# Design review: a nanobody against a Rid family hydrolase

An arginine projects from a helix of the target, a Rid family hydrolase from Maricaulaceae, into a cluster of phenylalanines on the starting nanobody. Nearby, a target strand offers its backbone for hydrogen bonding. All structures and outcomes here are computed predictions rather than laboratory measurements.

Target: MKEGPHIWVSGTVAVGEDGQPFAPGDMEAQTRRCLEIIEAALKKLGADMRHVRRTRVFVTDMSAEAQAAFARAHSAVFGDCPPASALYGISALAGPDFLVEVEADAYLAADA

Starting nanobody: QVQLVESGGGLVQAGGSLRLSCAASESLSSNWEVGWFRQAPGPEREFVATINWSGDSIYYRNSVKGRFTISRDNAKNTVYLQMNNMKPEDTAVYYCAAFYFGSGGAREFRYYWGQGTQVTVSS

This is the structural model for those sequences.
């Protein structure tokens, strides 16, 4: 959804092109997939990942291994344009094969 | 803010060894994880290895397992990557990364990159 310069991308899970969970059990791959879907949505609105100002990341596994896996994917995607980010442990997502869900807030000024 | 400085890059022949160092500008604690990424010409940065504060959670990219070893010296705020039996496909700019996870229930996530150090493996 876009309202003026503000863009809100709703919670995104790692769904594959076949509608099934992408890479079950793989936190790094699922995080990257969520961010790919978000990027596609932003590009349809004339934005890209450099416009993301905040991510909220919901995971069903708060182990050090899972957090490290999330961090690898998230940092690789955002590079030198880090958003304000927080990681939240939750009990469940839409199905047991989803490990991560990402919300993103972006800002795209119409002109400088 | 944490600054990371890589060193130890250079030219090495195939089968040789190099040791990379990443010095952090601050003392890192249990809220931190440090690792190495690399970028060959063109493609994205790829994960190489990570280690947590205690040194008991260590992860490697499959293609480097058995050849590369990550370690840390908390007293020196330094993380090392020992690279043995190097191959031409290991040629890349190697970046140190530090990941911060806040202590609250909503864990703040921050990350920092070093400037990179070139590693070149000649055949």
């Amino acid at each position: 959804m876009k309202e003026g310069p503000h863009i809100w991308v709703s919670g995104t899970v790692a769904v594959g092109e076949d509608g099934q969970p992408f890479a079950p059990g793989d936190m790094e791959a699922q995080t990257r997939r969520c961010l790919e879907i978000i990027e596609a949505a932003l590009k349809k609105l004339g934005a890209d990942m450099r416009h993301v100002r905040r991510t909220r990341v919901f995971v069903t596994d708060m182990s050090a291994e899972a957090q490290a896996a999330f961090a690898r994917a998230h940092s690789a995607v955002f590079g030198d344009c880090p958003p304000a980010s927080a990681l939240y442990g939750i009990s469940a997502l839409a199905g047991p094969d989803f490990l991560v869900e990402v919300e993103a807030d972006a800002y795209l000024a119409a002109d400088a | 803010q944490v600054q990371l400085v890589e060193s130890g890059g250079g030219l090495v022949q195939a089968g040789g060894s190099l040791r990379l160092s990443c010095a952090a500008s601050e003392s890192l604690s249990s809220n931190w994880e440090v690792g190495w990424f690399r970028q060959a010409p063109g493609p994205e940065r790829e994960f190489v290895a990570t280690i947590n504060w205690s040194g008991d959670s260590i992860y490697y990219r499959n293609s480097v397992k058995g050849r590369f070893t990550i370690s840390r010296d908390n007293a020196k705020n330094t993380v090392y990557l020992q690279m043995n039996n190097m191959k031409p496909e290991d040629t890349a700019v190697y970046y140190c990364a530090a990941f911060y996870f806040g202590s609250g229930g909503a864990r703040e996530f921050r990350y920092y990159w070093g400037q990179g150090t070139q590693v070149t493996v000649s055949s």

Numbering runs sequentially along each chain, not by an antibody scheme. The arginine is target Arg72, met by binder Phe37, Phe47 and Phe99. In the binder's CDR3 loop, Arg107 and Phe109 pair backbone to backbone with target Leu87 and Ser85.

## 1. G105F

G105F leaves the prediction essentially unchanged. The CDR3 glycine only grazes target Leu87 and Tyr88, and although phenylalanine rests against Tyr88, the added contact brings no clear benefit. The starting design remains the current lead.

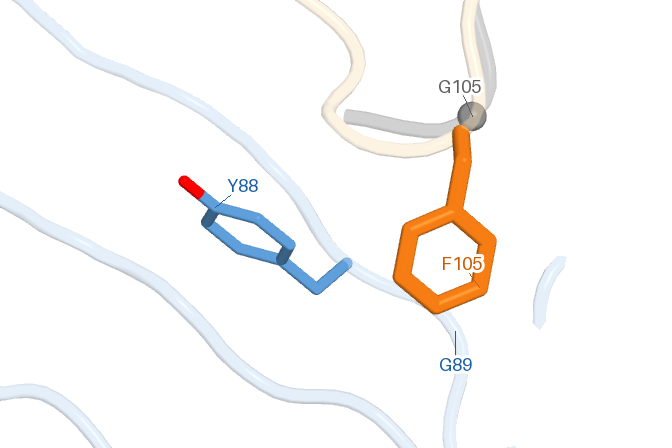
G105F, with the old residue in gray, the new in orange, and target Tyr88 and Gly89 in blue. Dashes in these pictures mark polar contacts in a single prediction; the text goes by what most predictions agree on, which may be fewer bonds.

## 2. T50D/G105F

T50D/G105F comes out ahead in the prediction and becomes the current lead. In CDR2, Thr50 scarcely reaches target Arg72, whereas aspartate forms a salt bridge with it. Binder Tyr59 also shifts from target Glu65 to Arg72, and binder Phe105 again meets target Tyr88. Since G105F alone is neutral, the gain points to T50D, probably through charge pairing.

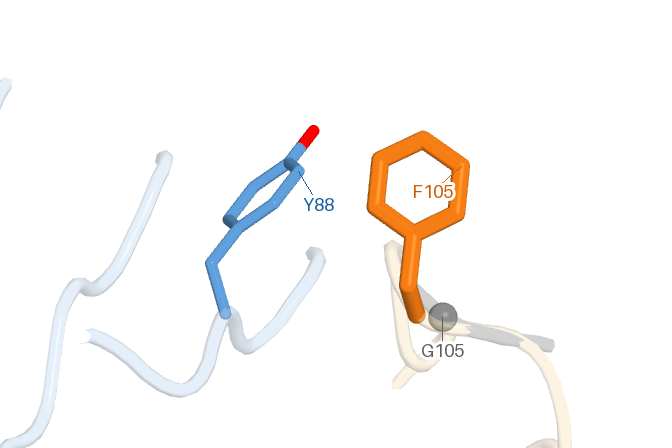
G105F beside target Tyr88.

## 3. D50E/F101L/Y111W

D50E/F101L/Y111W is a far poorer predicted binder. Glutamate keeps the salt bridge to target Arg72. In CDR3, Leu101 loses the phenylalanine's contact with target Phe70, while the bulkier Trp111 spreads onto target His74, Phe78 and Pro83. Lost aromatic packing or crowding could be responsible, but the mutations cannot be separated.

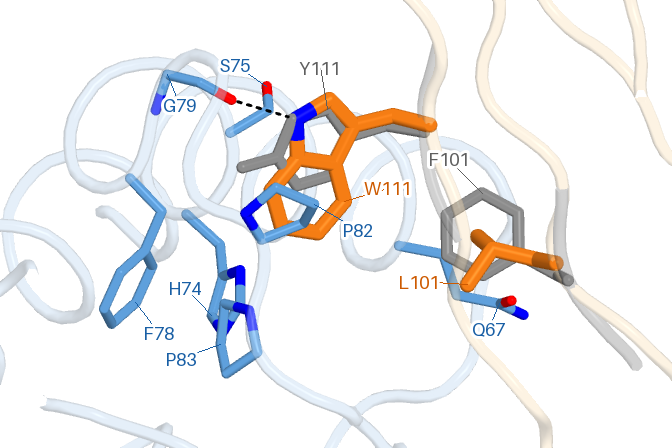
Y111W and F101L among target Gln67, His74, Phe78 and Pro82.

## 4. E33Q/F99V/F101L

E33Q/F99V/F101L is predicted to destabilize the complex severely. In the current lead, CDR1 Glu33 brushes target Ala64 and Ala68, while CDR3 Phe99 and Phe101 cover target Gln67, Phe70, Ala71 and Leu87. The variant cannot be placed reliably, perhaps because shrinking both rings removes too much packing.

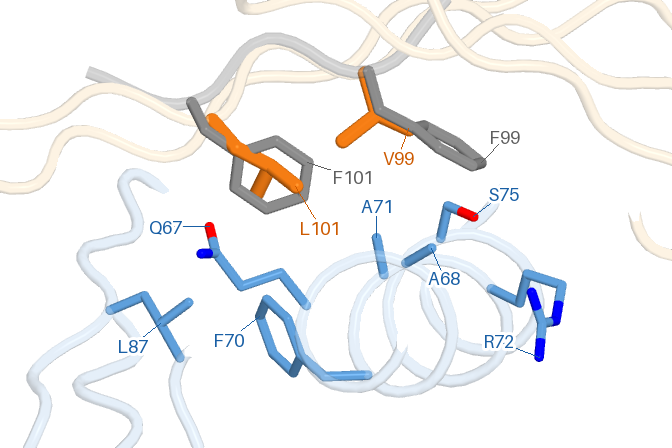
F101L and F99V near target Gln67, Phe70, Ala71 and Leu87.

## 5. F99I/A106P/F109L

With F99I/A106P/F109L, the design falls far behind in the prediction. Binder Phe99 normally touches target Ala71, Ala106 touches target Tyr88, and Phe109 sits among target Phe70, Ala71, His74 and Ser85. No dependable arrangement emerges. Leucine may underfill that hollow, and proline may distort the loop beside its backbone pairing.

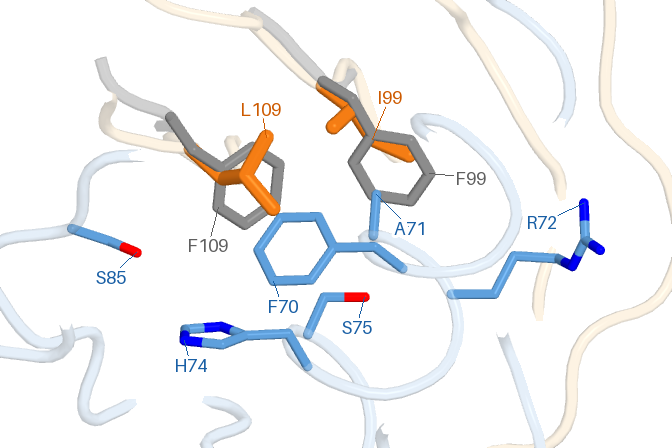
F109L and F99I, overlaid on the earlier pose, with target Phe70, Ala71 and His74.

## 6. F99L/F105W/Y111R

Predicted binding drops sharply with F99L/F105W/Y111R. The replaced CDR3 rings lie against target Ala71, Tyr88, and Ser75 and Pro82, respectively, and Tyr111 also hydrogen-bonds to the backbone of target Gly79. The variant's placement is uncertain, so no new contacts identify the cause.

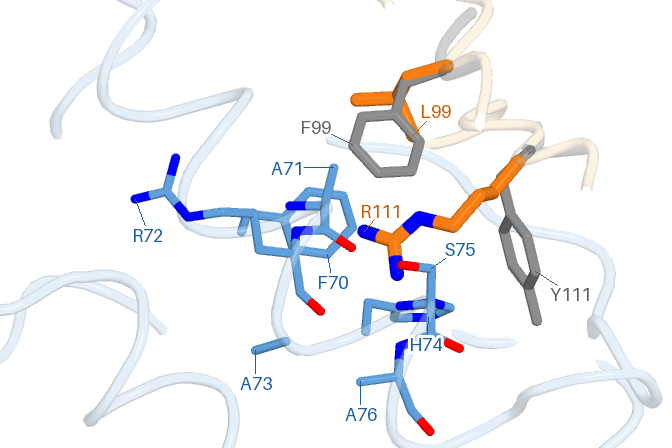
Y111R and F99L, overlaid on the earlier pose, with target Ala71, His74 and Ser75.

## 7. Y59L/R107S/Y111R

Y59L/R107S/Y111R makes a much poorer predicted binder, with no settled docking position. In the current lead, Arg107 lies along target Met62 and Leu87 and hydrogen-bonds to target Gln67. Serine is probably too short for that role, though the binder also gives up tyrosines facing target Arg72 and Pro82.

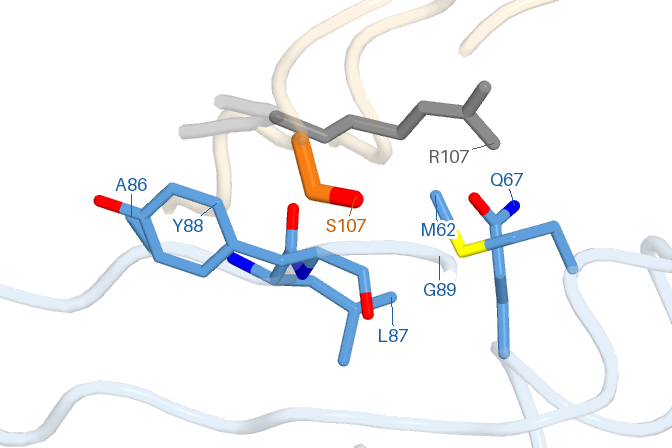
R107S, overlaid on the earlier pose, with target Met62, Gln67 and Leu87.

## 8. F99N/F101T

F99N/F101T comes out far behind in the prediction. Small polar side chains replace the CDR3 rings over target Gln67, Phe70, Ala71 and Leu87, and no convincing complex forms. This largely nonpolar patch probably offers them little in return for shedding water.

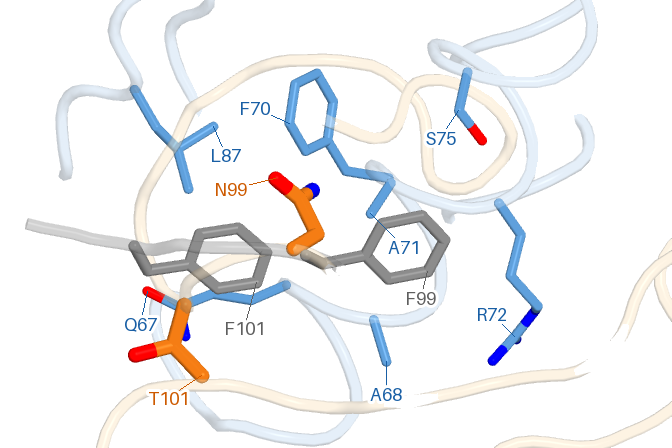
F101T and F99N, overlaid on the earlier pose, with target Phe70, Ala71 and Leu87.

## 9. D50E/A106V

D50E/A106V is predicted to destabilize the complex. Glutamate still bridges to target Arg72, valine still meets target Tyr88, and binder Arg107 gains a hydrogen bond to the backbone of target Met62. However, binder Arg45, Tyr59 and Phe105 lose their respective contacts with target Asp80, Arg72 and Tyr88. The longer acid may disturb packing around the target arginine.

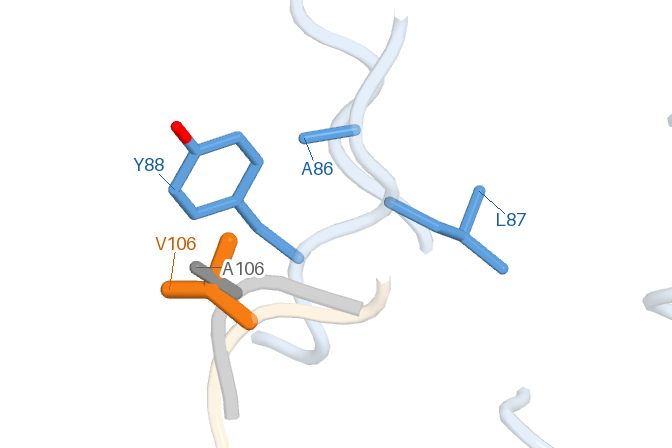
A106V beside target Ala86, Leu87 and Tyr88.

## 10. Y59L/F99Y/F109L

The prediction puts Y59L/F99Y/F109L far behind. The original binder rings contact target Arg72, Ala71 and the hollow by Phe70 and His74, while the variant has no trustworthy binding geometry. Smaller leucines or a hydroxyl near target Ala71 could each contribute.

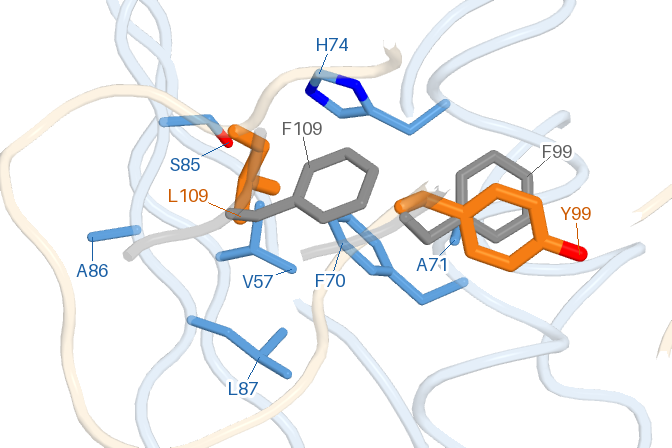
F109L and F99Y, overlaid on the earlier pose, with target Phe70, Ala71, His74 and Ser85.

## 11. Y59R

Y59R alone is a poorer predicted binder. The CDR2 tyrosine leans on target Arg72, and its replacement brings a second positive charge close to that residue. Repulsion and the loss of ring packing are the likely costs.

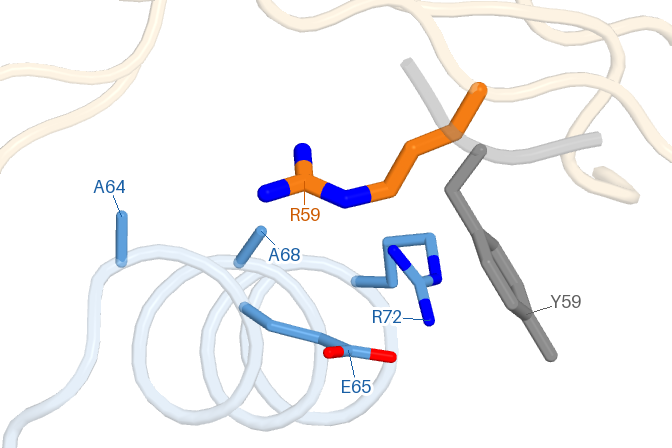
Y59R near target Ala64, Glu65, Ala68 and Arg72.

## 12. Y111V

Y111V is predicted to stabilize the complex and is carried forward. Valine retains contact with target Pro82 but gives up target Ser75 and the hydrogen bond to Gly79. Binder Phe37 moves from target Arg72 to Ser75 and Ala76, and binder Trp113 reaches target Gly79. The smaller side chain may let the framework settle closer, outweighing these losses and that of binder Arg45's salt bridge to target Asp80.

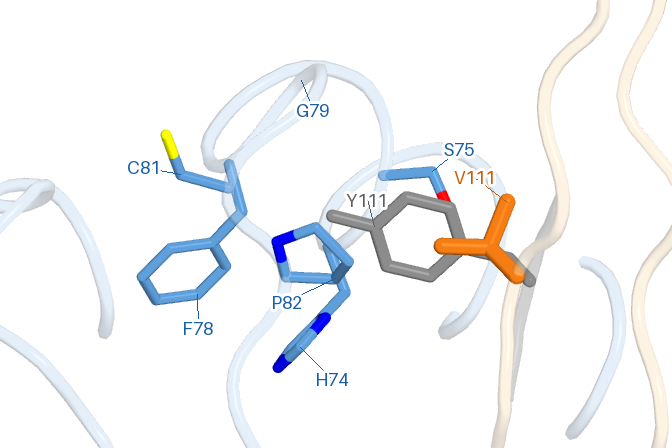
Y111V among target His74, Ser75, Gly79 and Pro82.

## 13. A106G/R107G/V111Y

A106G/R107G/V111Y comes out behind in the prediction. The glycines lose side-chain contacts with target Tyr88, Met62 and Gln67, although the backbone bond to target Leu87 survives. Tyr111 regains its earlier contacts, and binder Phe37 withdraws from target Ser75 and Ala76. Reversing step 12 and loosening the loop may both matter.

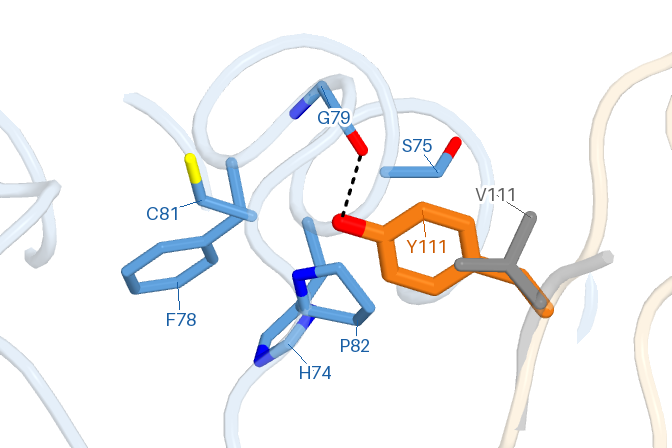
V111Y among target His74, Ser75, Gly79 and Pro82.

## 14. W53H/F99M/A106V

W53H/F99M/A106V is a better predicted binder and becomes the current lead. CDR2 position 53 has no consistent target contact before or after, and Met99 only skims target Ala71 and Ser75, which the phenylalanine covers. Val106 stays against target Tyr88, while binder Arg107 trades packing on target Leu87 for a hydrogen bond to the backbone of target Met62.

That bond also accompanies A106V in step 9, hinting that D50E is the liability there. No single mutation can be credited here, but position 99 evidently does not require a ring.

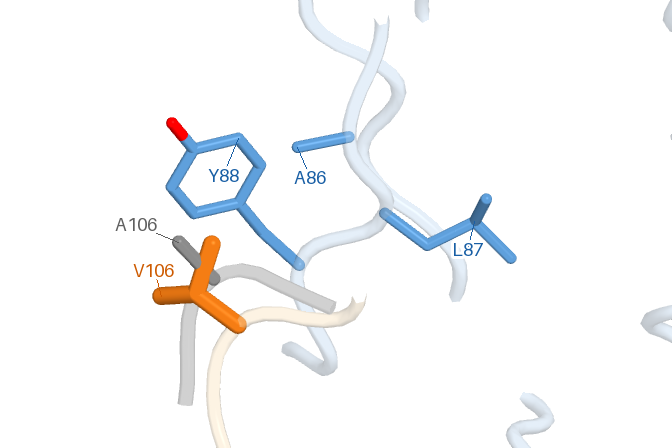
A106V beside target Ala86, Leu87 and Tyr88.

## 15. R107G/V111Y

R107G/V111Y is predicted to destabilize the complex greatly. It removes the side chain that bonds to target Met62 and Gln67 and restores bulk beside target Pro82, leaving the binder without a reliable position. The penalty is larger than in step 13, possibly because the current lead depends more on Arg107.

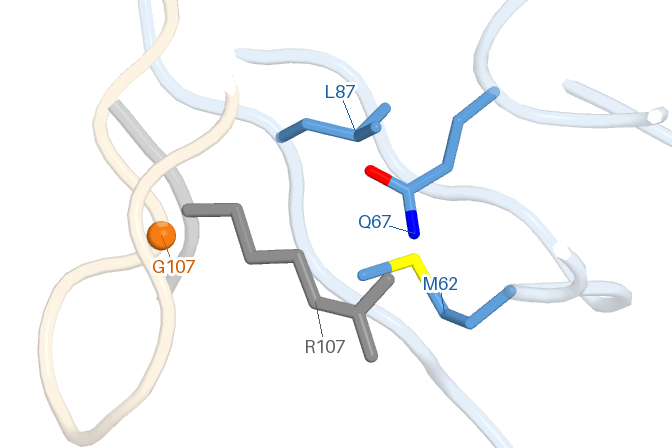
R107G with target Met62, Gln67 and Leu87.

## 16. D50Y/R107F/F109Y

D50Y/R107F/F109Y trails the current lead by a wide predicted margin, and its docking is unresolved. The binder loses the acid paired with target Arg72 and the side-chain donors to target Met62 and Gln67. It also adds a hydroxyl to the ring that nestles by target Phe70 and His74. Any of these could hurt.

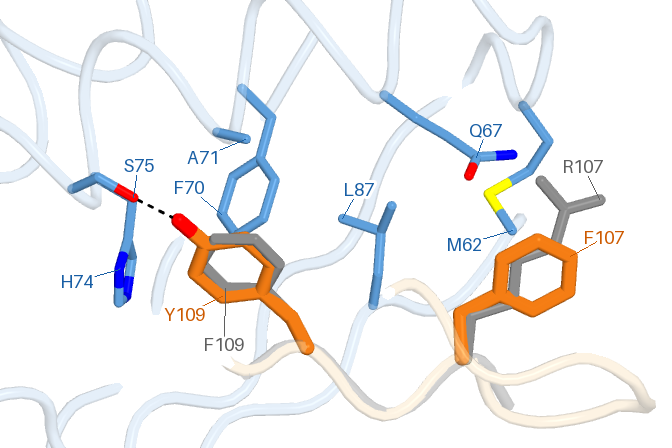
F109Y and R107F with target Met62, Gln67, Phe70 and His74.

## What the predictions favor

The best design is that of step 14, carrying T50D/W53H/F99M/G105F/A106V/Y111V. It is a far better predicted binder than the start, with a confidently modelled interface.

Final nanobody: QVQLVESGGGLVQAGGSLRLSCAASESLSSNWEVGWFRQAPGPEREFVADINHSGDSIYYRNSVKGRFTISRDNAKNTVYLQMNNMKPEDTAVYYCAAMYFGSGFVREFRVYWGQGTQVTVSS

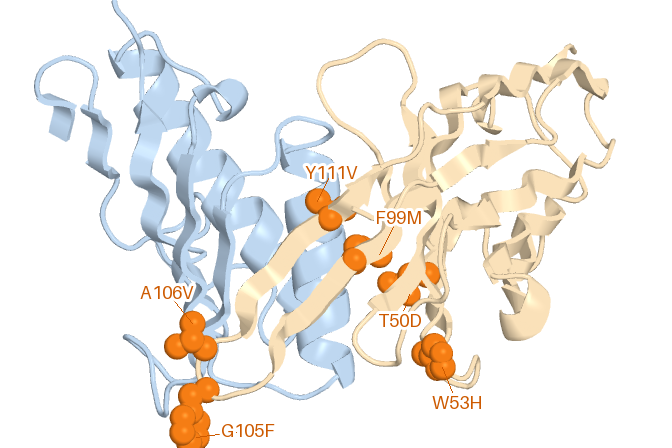
The final complex, with the target pale blue, the binder pale orange and side chains that differ from the start as orange spheres.

Around target Arg72, the predictions favor a short acid, binder Asp50, surrounded by aromatic Phe37, Phe47 and Tyr59. Elsewhere in the framework, Glu44 pairs with target Arg32, and Trp113 covers target Ser75 and Gly79.

In CDR3, they favor Phe101 and Phe109 over target Phe70 and Ala71, a long hydrogen-bond donor at 107 reaching target Met62 and Gln67, and backbone pairing with target Ser85 and Leu87. Compact valine suits binder position 111 better than tyrosine, while position 106 accepts a small nonpolar residue and position 99 can take methionine.

The predictions disfavor positive charge at binder position 59, beside target Arg72. They also argue against enlarging binder Asp50 or replacing Phe101, Arg107 or Phe109, although those mutations are tested only in combination with others.